# Shaping a minibinder for a Bacteroidota RNA-binding protein

Our target is an RNA-binding protein from Bacteroidota, or possibly one domain of it: MYYYVLSDSVIVTMNILVSNLSANIIADDLVTLFSVYGSVSFAAIVRDKKSGRSKGRAFLEMPHDAQGEQAILALNHSLLDGMEMLVQEIIYKPGEFNN

We start from this 94-residue minibinder: SEEERRAEEAFERLQEAFEELLEELFPDRAEELIEEIDVPKEDVRVTSPPSGEGFFIFQLKMLKEEYGLEDEDLEELERRFLEAFERIEREFSQ

In silico complex, binder last:
Amino acid sequence: MYYYVLSDSVIVTMNILVSNLSANIIADDLVTLFSVYGSVSFAAIVRDKKSGRSKGRAFLEMPHDAQGEQAILALNHSLLDGMEMLVQEIIYKPGEFNN
Amino acid sequence: SEEERRAEEAFERLQEAFEELLEELFPDRAEELIEEIDVPKEDVRVTSPPSGEGFFIFQLKMLKEEYGLEDEDLEELERRFLEAFERIEREFSQ
């Protein structure tokens, strides 16, 4: 477990799923777009081969959850490259698969 | 930049650790699982080391749903991956 202890700026990473992306969108495009709202530490374009979904998805991490919240409010349902981009928080807990 | 280079190096180590765990825990299916999660370099951007913990957990959830993997194996993979992430994080975080 990673901690910044006893600091005024605690990192609380927000995990963000972006869906309905045009095939032309690359990770750098998303970093540029989301950086308007704050720091982006990670972005990856994910394509789901098994499920047969043809639309692009992306995963982002923003280390300051308030900035991520603002990005979601601003970008969810917005047009990007002619497609309506869907932006939502993914919430998970460590030990996701514990019995 | 140097920070970005370090971040890319850390991510590569995380990806290798994740793939090695898939090979160890799912040896009969590892090639298929690794190919499913393969993301070309141009599709990834890492700006600070280490990053991507949530991304790998997301991929585990996808693999569980699509490949029907057993919870006991996924629990062990998640635990060992998070340990690897913490070790790499300490090396690259300042």

Let's walk across the site. A short binder strand pairs with the target's strand from Ser41 to Ile45. The binder's third helix rests on a hydrophobic sheet face that includes target Phe42 and Phe59, while its third and fourth helices meet the target's tail around Phe97.

Every structure here is a computer model, and every effect on binding is predicted from those models rather than measured. Each step mutates the best design so far, which we'll call the parent sequence.

## The start of helix 3 and the paired strands

We begin with E53G+R90Y. Binder Glu53 hydrogen-bonds to target Glu61 through its backbone, while Arg90, in helix 4, makes no lasting contact. Once these mutations are introduced, the design becomes a tighter binder in the prediction.

Gly53 only grazes the target and Tyr90 stays clear, but binder Phe55 now bonds to target Glu61, and binder Ile57 reaches target Ile11. Perhaps glycine lets the helix settle differently. We carry both mutations forward.

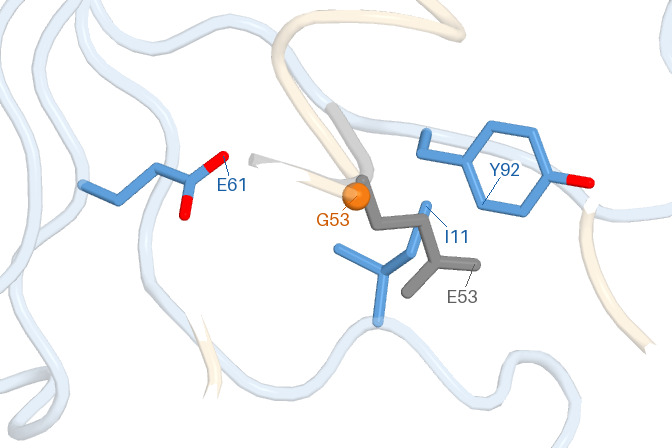
E53G near target Ile11, Glu61 and Tyr92, with the old side chain gray, the new residue orange and target residues blue. These views use one predicted model apiece and draw its polar contacts as dashes; some don't hold up in repeat predictions, and the text doesn't count them.

Next comes R45E+E78V. Arg45, on the binder's strand, forms a salt bridge with target Asp28. Glu78, in helix 4, hydrogen-bonds to target Tyr92 and touches Phe97. The predicted binding verdict: worsened.

Glu45 preserves the strand pairing but puts a negative charge beside target Asp28, and Val78 keeps only the Phe97 contact. Either the repulsion or the missing side-chain hydrogen bond could be responsible. The parent sequence stays.

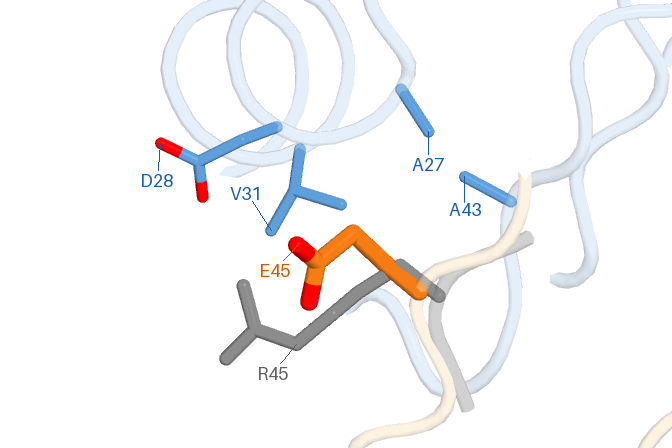
R45E with target Ala27, Asp28, Val31 and Ala43.

Now consider D43N+F55L. Binder Asp43, just before the strand, pairs its backbone with target Ile45 and its charge with Arg47. Binder Phe55 lies on target Phe42, Ala44 and Phe59. Here's the takeaway: predicted binding deteriorates sharply.

Neutral Asn43 holds the backbone pairing but loses the salt bridge, and the smaller Leu55 gives up target Ala44 and the bond to Glu61. Both losses plausibly contribute.

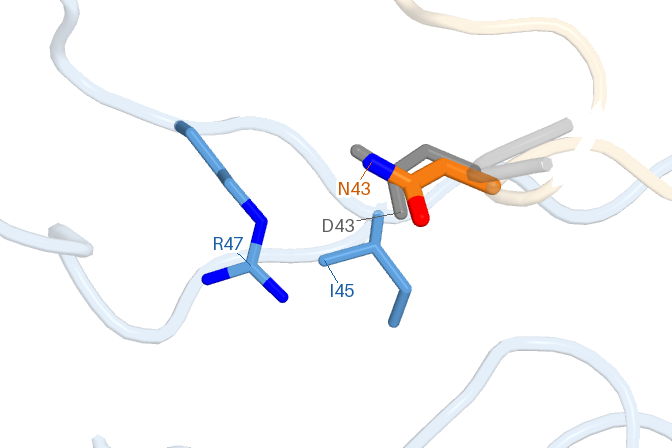
D43N beside target Ile45 and Arg47.

In D43F+G54V, the same aspartate changes along with binder Gly54, whose backbone bonds to target Glu61. With this pair in place, the design is expected to be a far weaker binder.

The binder shifts on the target. Phe43 moves onto target Phe42 and Ala44, and Val54 meets target Asn15 and Tyr92. Binder Asp38 finds new salt bridges, but those from positions 43 and 45 disappear, suggesting that the new contacts poorly replace the original arrangement.

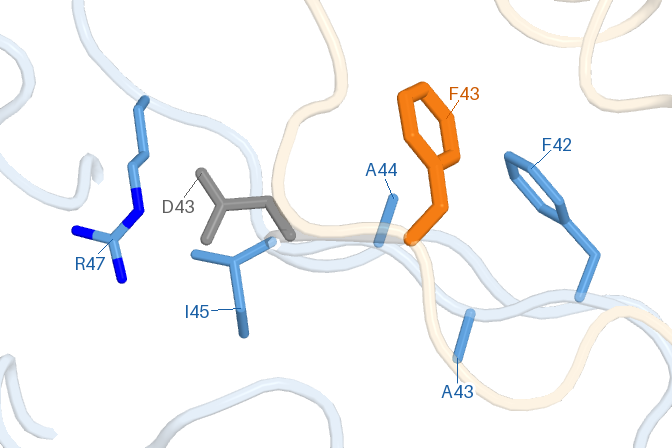
D43F among target Phe42, Ala43, Ala44, Ile45 and Arg47.

## The sheet face and its borders

Our next step is F58W+F85Y. Binder Phe58 sits against target Leu17, Phe59 and Ile90, and binder Phe85 against target Val10 and Ile11. The computed verdict on binding: steady.

Trp58 trades target Ile90 for Val46 and Arg57, while Tyr85 keeps the same partners. Both sites seem able to take another aromatic ring, but with no clear gain we keep the parent sequence.

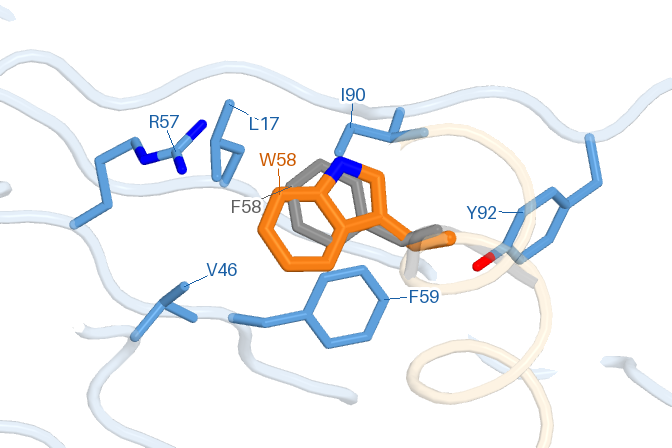
F58W with target Leu17, Val46, Arg57, Phe59, Ile90 and Tyr92.

D43G+L60I changes the binder's partner for target Arg47, along with Leu60, which leans on target Phe97 from helix 3. The takeaway from the model is that binding deteriorates badly.

Gly43 retains only the backbone pairing with target Ile45, and Ile60 has no stable contact. The lost charge is again a suspect, though glycine's flexibility or isoleucine's branching near the backbone may add to the cost.

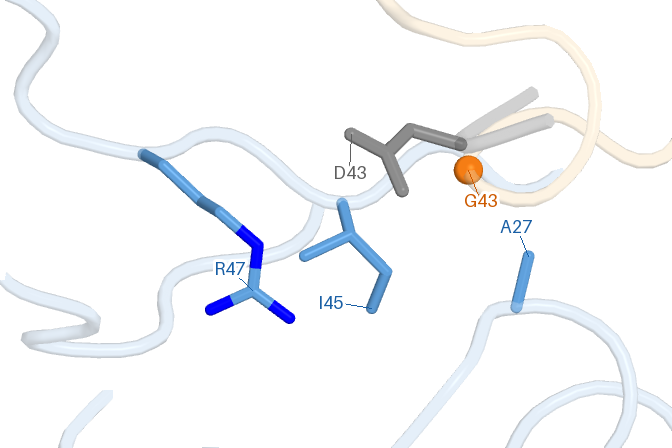
D43G near target Ala27, Ile45 and Arg47.

Now take E36P+F55W. Glu36, in the binder's second helix, just brushes target Lys49, while Phe55 covers the target's Phe42, Ala44 and Phe59. Once both mutations are in, we get a weaker predicted binder.

Trp55 keeps those partners and adds target Val46, so its own contacts don't explain the drop. Pro36 loses touch with the target. Proline may disturb its helix, or the larger ring may nudge helix 3, where Ile57 leaves target Ile11.

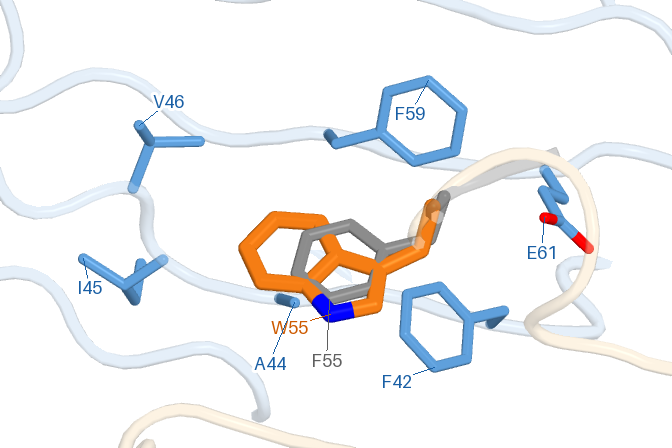
F55W with target Phe42, Ala44, Ile45, Val46, Phe59 and Glu61.

L60Q+L82R replaces two binder leucines: Leu60 on target Phe97, and Leu82, in helix 4, on target Val10, Ile11 and Tyr92. Our verdict on modelled binding: worsened.

Gln60 still reaches Phe97, but Arg82 holds none of the leucine's partners. A charged side chain probably suits that greasy patch poorly, although this step cannot separate the two mutations.

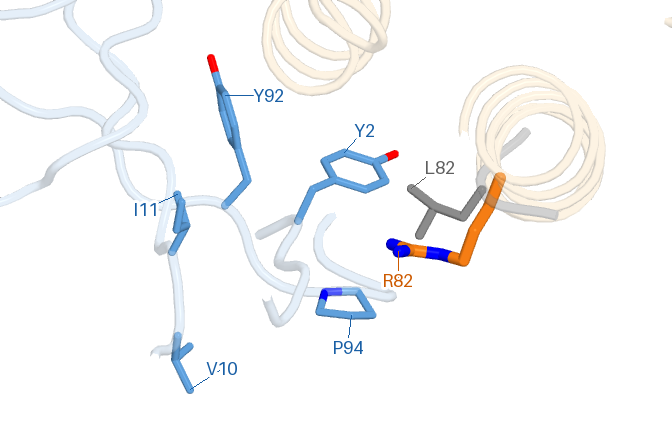
L82R with target Tyr2, Val10, Ile11, Tyr92 and Pro94.

What about S51Q+F55M? Ser51, in the binder's loop before helix 3, touches target Ser41 and Phe42, next to the patch under binder Phe55. Here's what the prediction tells us: binding deteriorates by a wide margin.

Gln51 keeps only Phe42. Met55 touches the whole patch plus target Val46, yet binder positions 54 and 55 lose their backbone bonds to target Glu61. A bulkier loop residue, or a flexible chain replacing a ring, may unsettle the start of the helix.

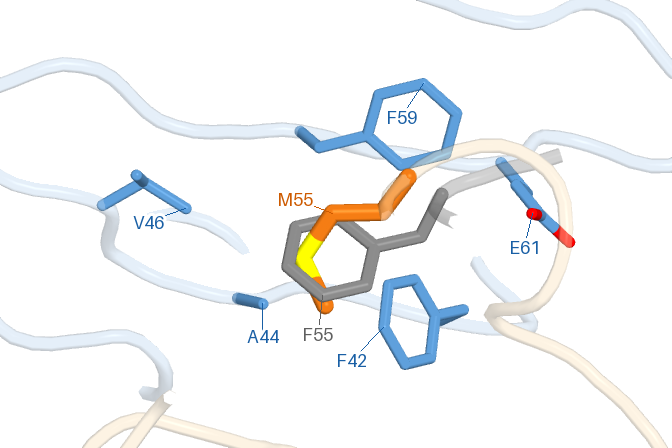
F55M among target Phe42, Ala44, Val46, Phe59 and Glu61.

With G54A+F58S, we change the binder glycine that bonds to target Glu61 and the ring that covers target Leu17, Phe59 and Ile90. Once they are replaced, the design is computed to be a weaker binder.

Ala54 loses the hydrogen bond. Ser58 touches target Phe59 and Tyr92 but leaves Leu17 and Ile90. Serine likely buries too little hydrophobic surface, and even a methyl group may be awkward at position 54.

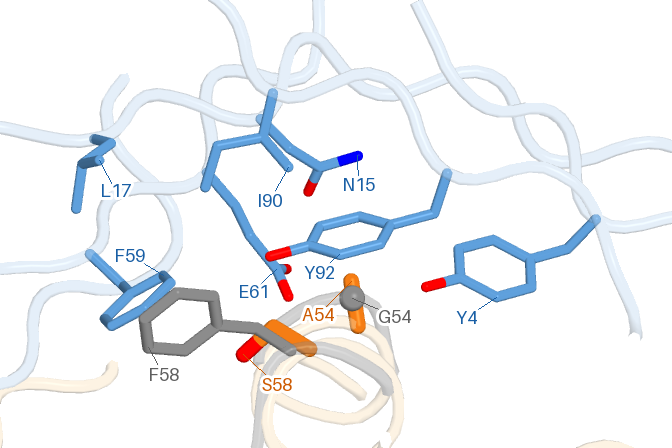
G54A and F58S with target residues including Asn15, Leu17, Phe59, Glu61, Ile90 and Tyr92.

P50M+F55L revisits the binder ring over target Phe42, Ala44 and Phe59, together with loop residue Pro50, which skims target Ser41. The binding verdict, as predicted: worsened.

Met50 makes only glancing contact with target Ser9, and Leu55 again loses target Ala44 and the Glu61 bond. The repeat suggests that leucine fills this site less well than phenylalanine, though it is never tested alone.

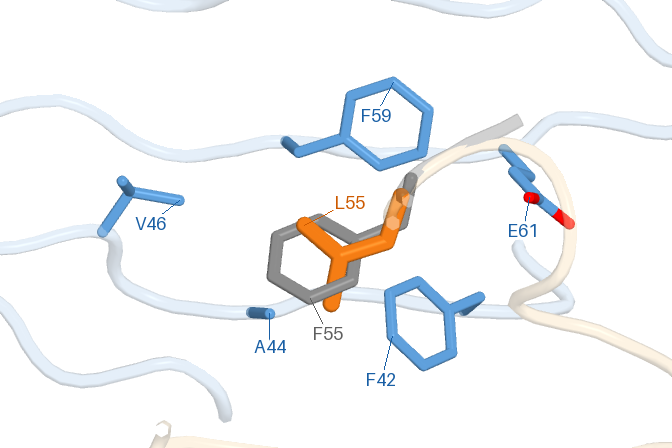
F55L beside target Phe42, Ala44, Val46, Phe59 and Glu61.

## The loops and tail around the sheet

We turn to G53P+E89K. Binder Gly53 lightly touches target Ile11 and Glu61, and Glu89, in helix 4, grazes target Val10. The takeaway for this pair: predicted binding improves.

Neither new residue makes a lasting contact, so the effect looks indirect. Binder Ser48 gains a backbone bond with target Ser41, and binder Val44 moves from target Phe42 to Ala44. Proline often suits a helix's first turn and may steady this one, while lysine makes a very acidic binder less negative. Both mutations join the parent sequence.

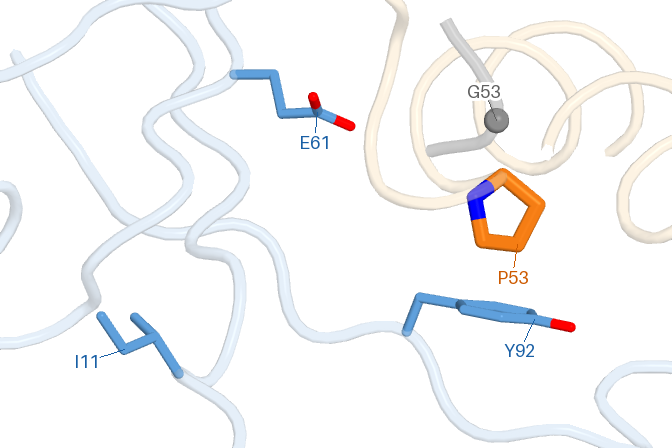
G53P with target Ile11, Glu61 and Tyr92.

On that background comes D43T+S48N. Binder Asp43 still pairs with target Ile45 and Arg47, and binder Ser48 hydrogen-bonds to target Ser41. Once these mutations are introduced, the model gives us a much weaker binder.

Both backbone pairings survive, but Thr43 has no salt bridge, and Asn48 loses serine's side-chain hydrogen bond. Every replacement of Asp43 has dropped the link to target Arg47, which points to the charge as important.

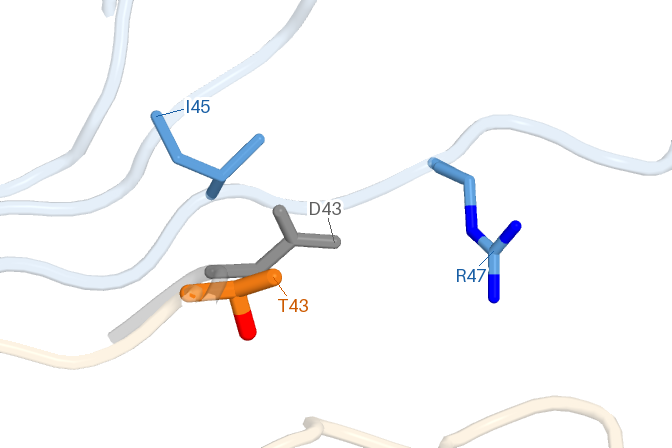
D43T next to target Ile45 and Arg47.

Next is V46P+E78D. Val46, on the binder's strand, rests on target Phe42, while binder Glu78 now bonds to the target backbone at Gly95, Glu96 and Phe97. The verdict for expected binding: greatly worsened.

Pro46 still touches Phe42, and Asp78 touches Phe97 without those hydrogen bonds. Aspartate has the same charge but is probably too short, and proline may also strain the strand.

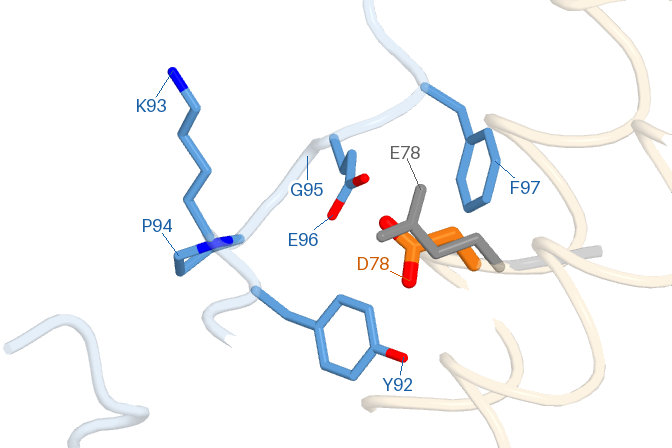
E78D alongside the target's tail from Tyr92 to Phe97.

E35Y+E36Y takes us to helix 2. Binder Glu35 bonds to target Lys49 through its backbone. Binder Glu36 bonds to the backbone of target Lys49 and Lys50, close to the negative Asp48. Here's the computed takeaway: binding deteriorates.

Tyr35 keeps its bond, while Tyr36 merely rests on Lys50. Escaping the repulsion from Asp48 apparently doesn't repay the loss of hydrogen bonds and of negative charge near the lysines.

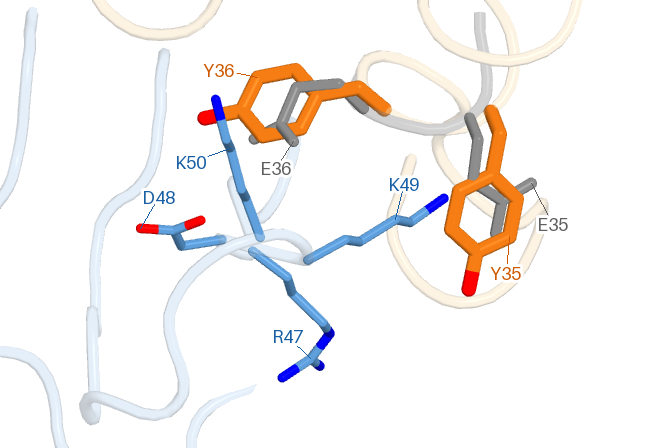
E35Y and E36Y with target Arg47, Asp48, Lys49 and Lys50.

Now consider E35R+G54K. Binder Glu35 has that backbone bond to target Lys49, and binder Gly54 at this point just brushes target Asn15 and Phe59. With both mutations made, the design becomes a weaker binder by prediction.

Arg35 loses the bond. Lys54 hydrogen-bonds to target Val10, Thr13 and Asn15, but the binder shifts, and its Thr47 loses a bond to target Ser41. As with valine, a side chain at 54 may win local contacts at the expense of the overall fit.

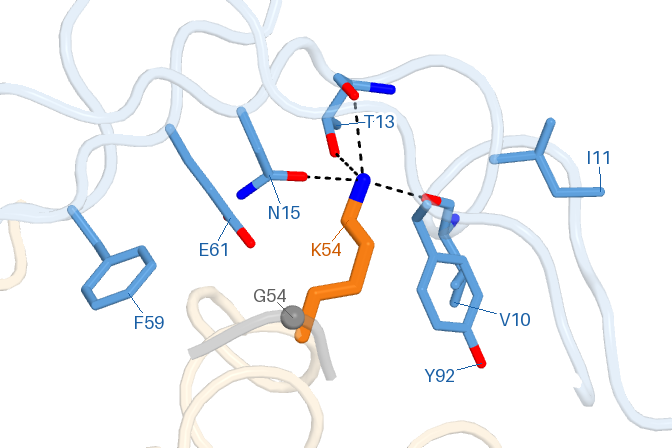
G54K among target Val10, Ile11, Thr13, Asn15, Phe59, Glu61 and Tyr92.

## The interface as a whole

The best design carries E53P+E89K+R90Y and is predicted to bind far better than our starting point: SEEERRAEEAFERLQEAFEELLEELFPDRAEELIEEIDVPKEDVRVTSPPSGPGFFIFQLKMLKEEYGLEDEDLEELERRFLEAFERIKYEFSQ

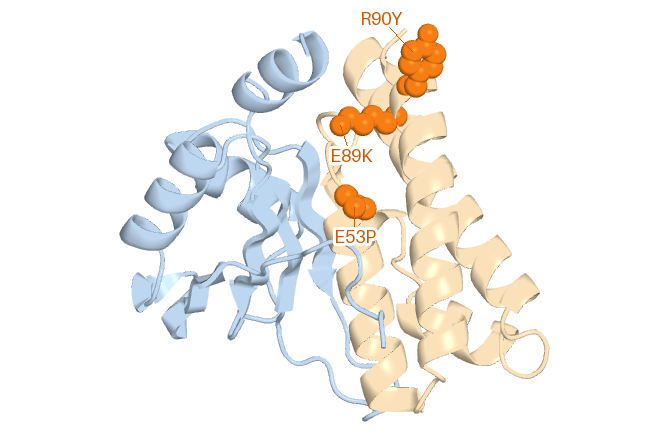
The final complex, with the target pale blue, the binder pale orange and side chains that differ from the start as orange spheres.

So what does this target want? Our mutations come in pairs, so lessons about single positions are inferences. Along the strand, the predictions favor intact backbone pairing flanked by complementary charges: binder Asp43 facing target Arg47, and binder Arg45 facing target Asp28. On the sheet face, they favor phenylalanine at binder position 55 and an aromatic ring at 58, with glycine at 54. Toward the target's lysine loop and tail, they favor glutamates at binder positions 36 and 78, long enough to reach the target's backbone.

The predicted gains come from mutations that leave those anchors alone and make little direct contact, including proline at the start of helix 3. In the binder, the predictions argue against neutralizing 43, reversing the charge at 45, putting proline in the strand, enlarging 54, shrinking 55, 58 or 78, and replacing hydrophobic Leu82 with a charged residue.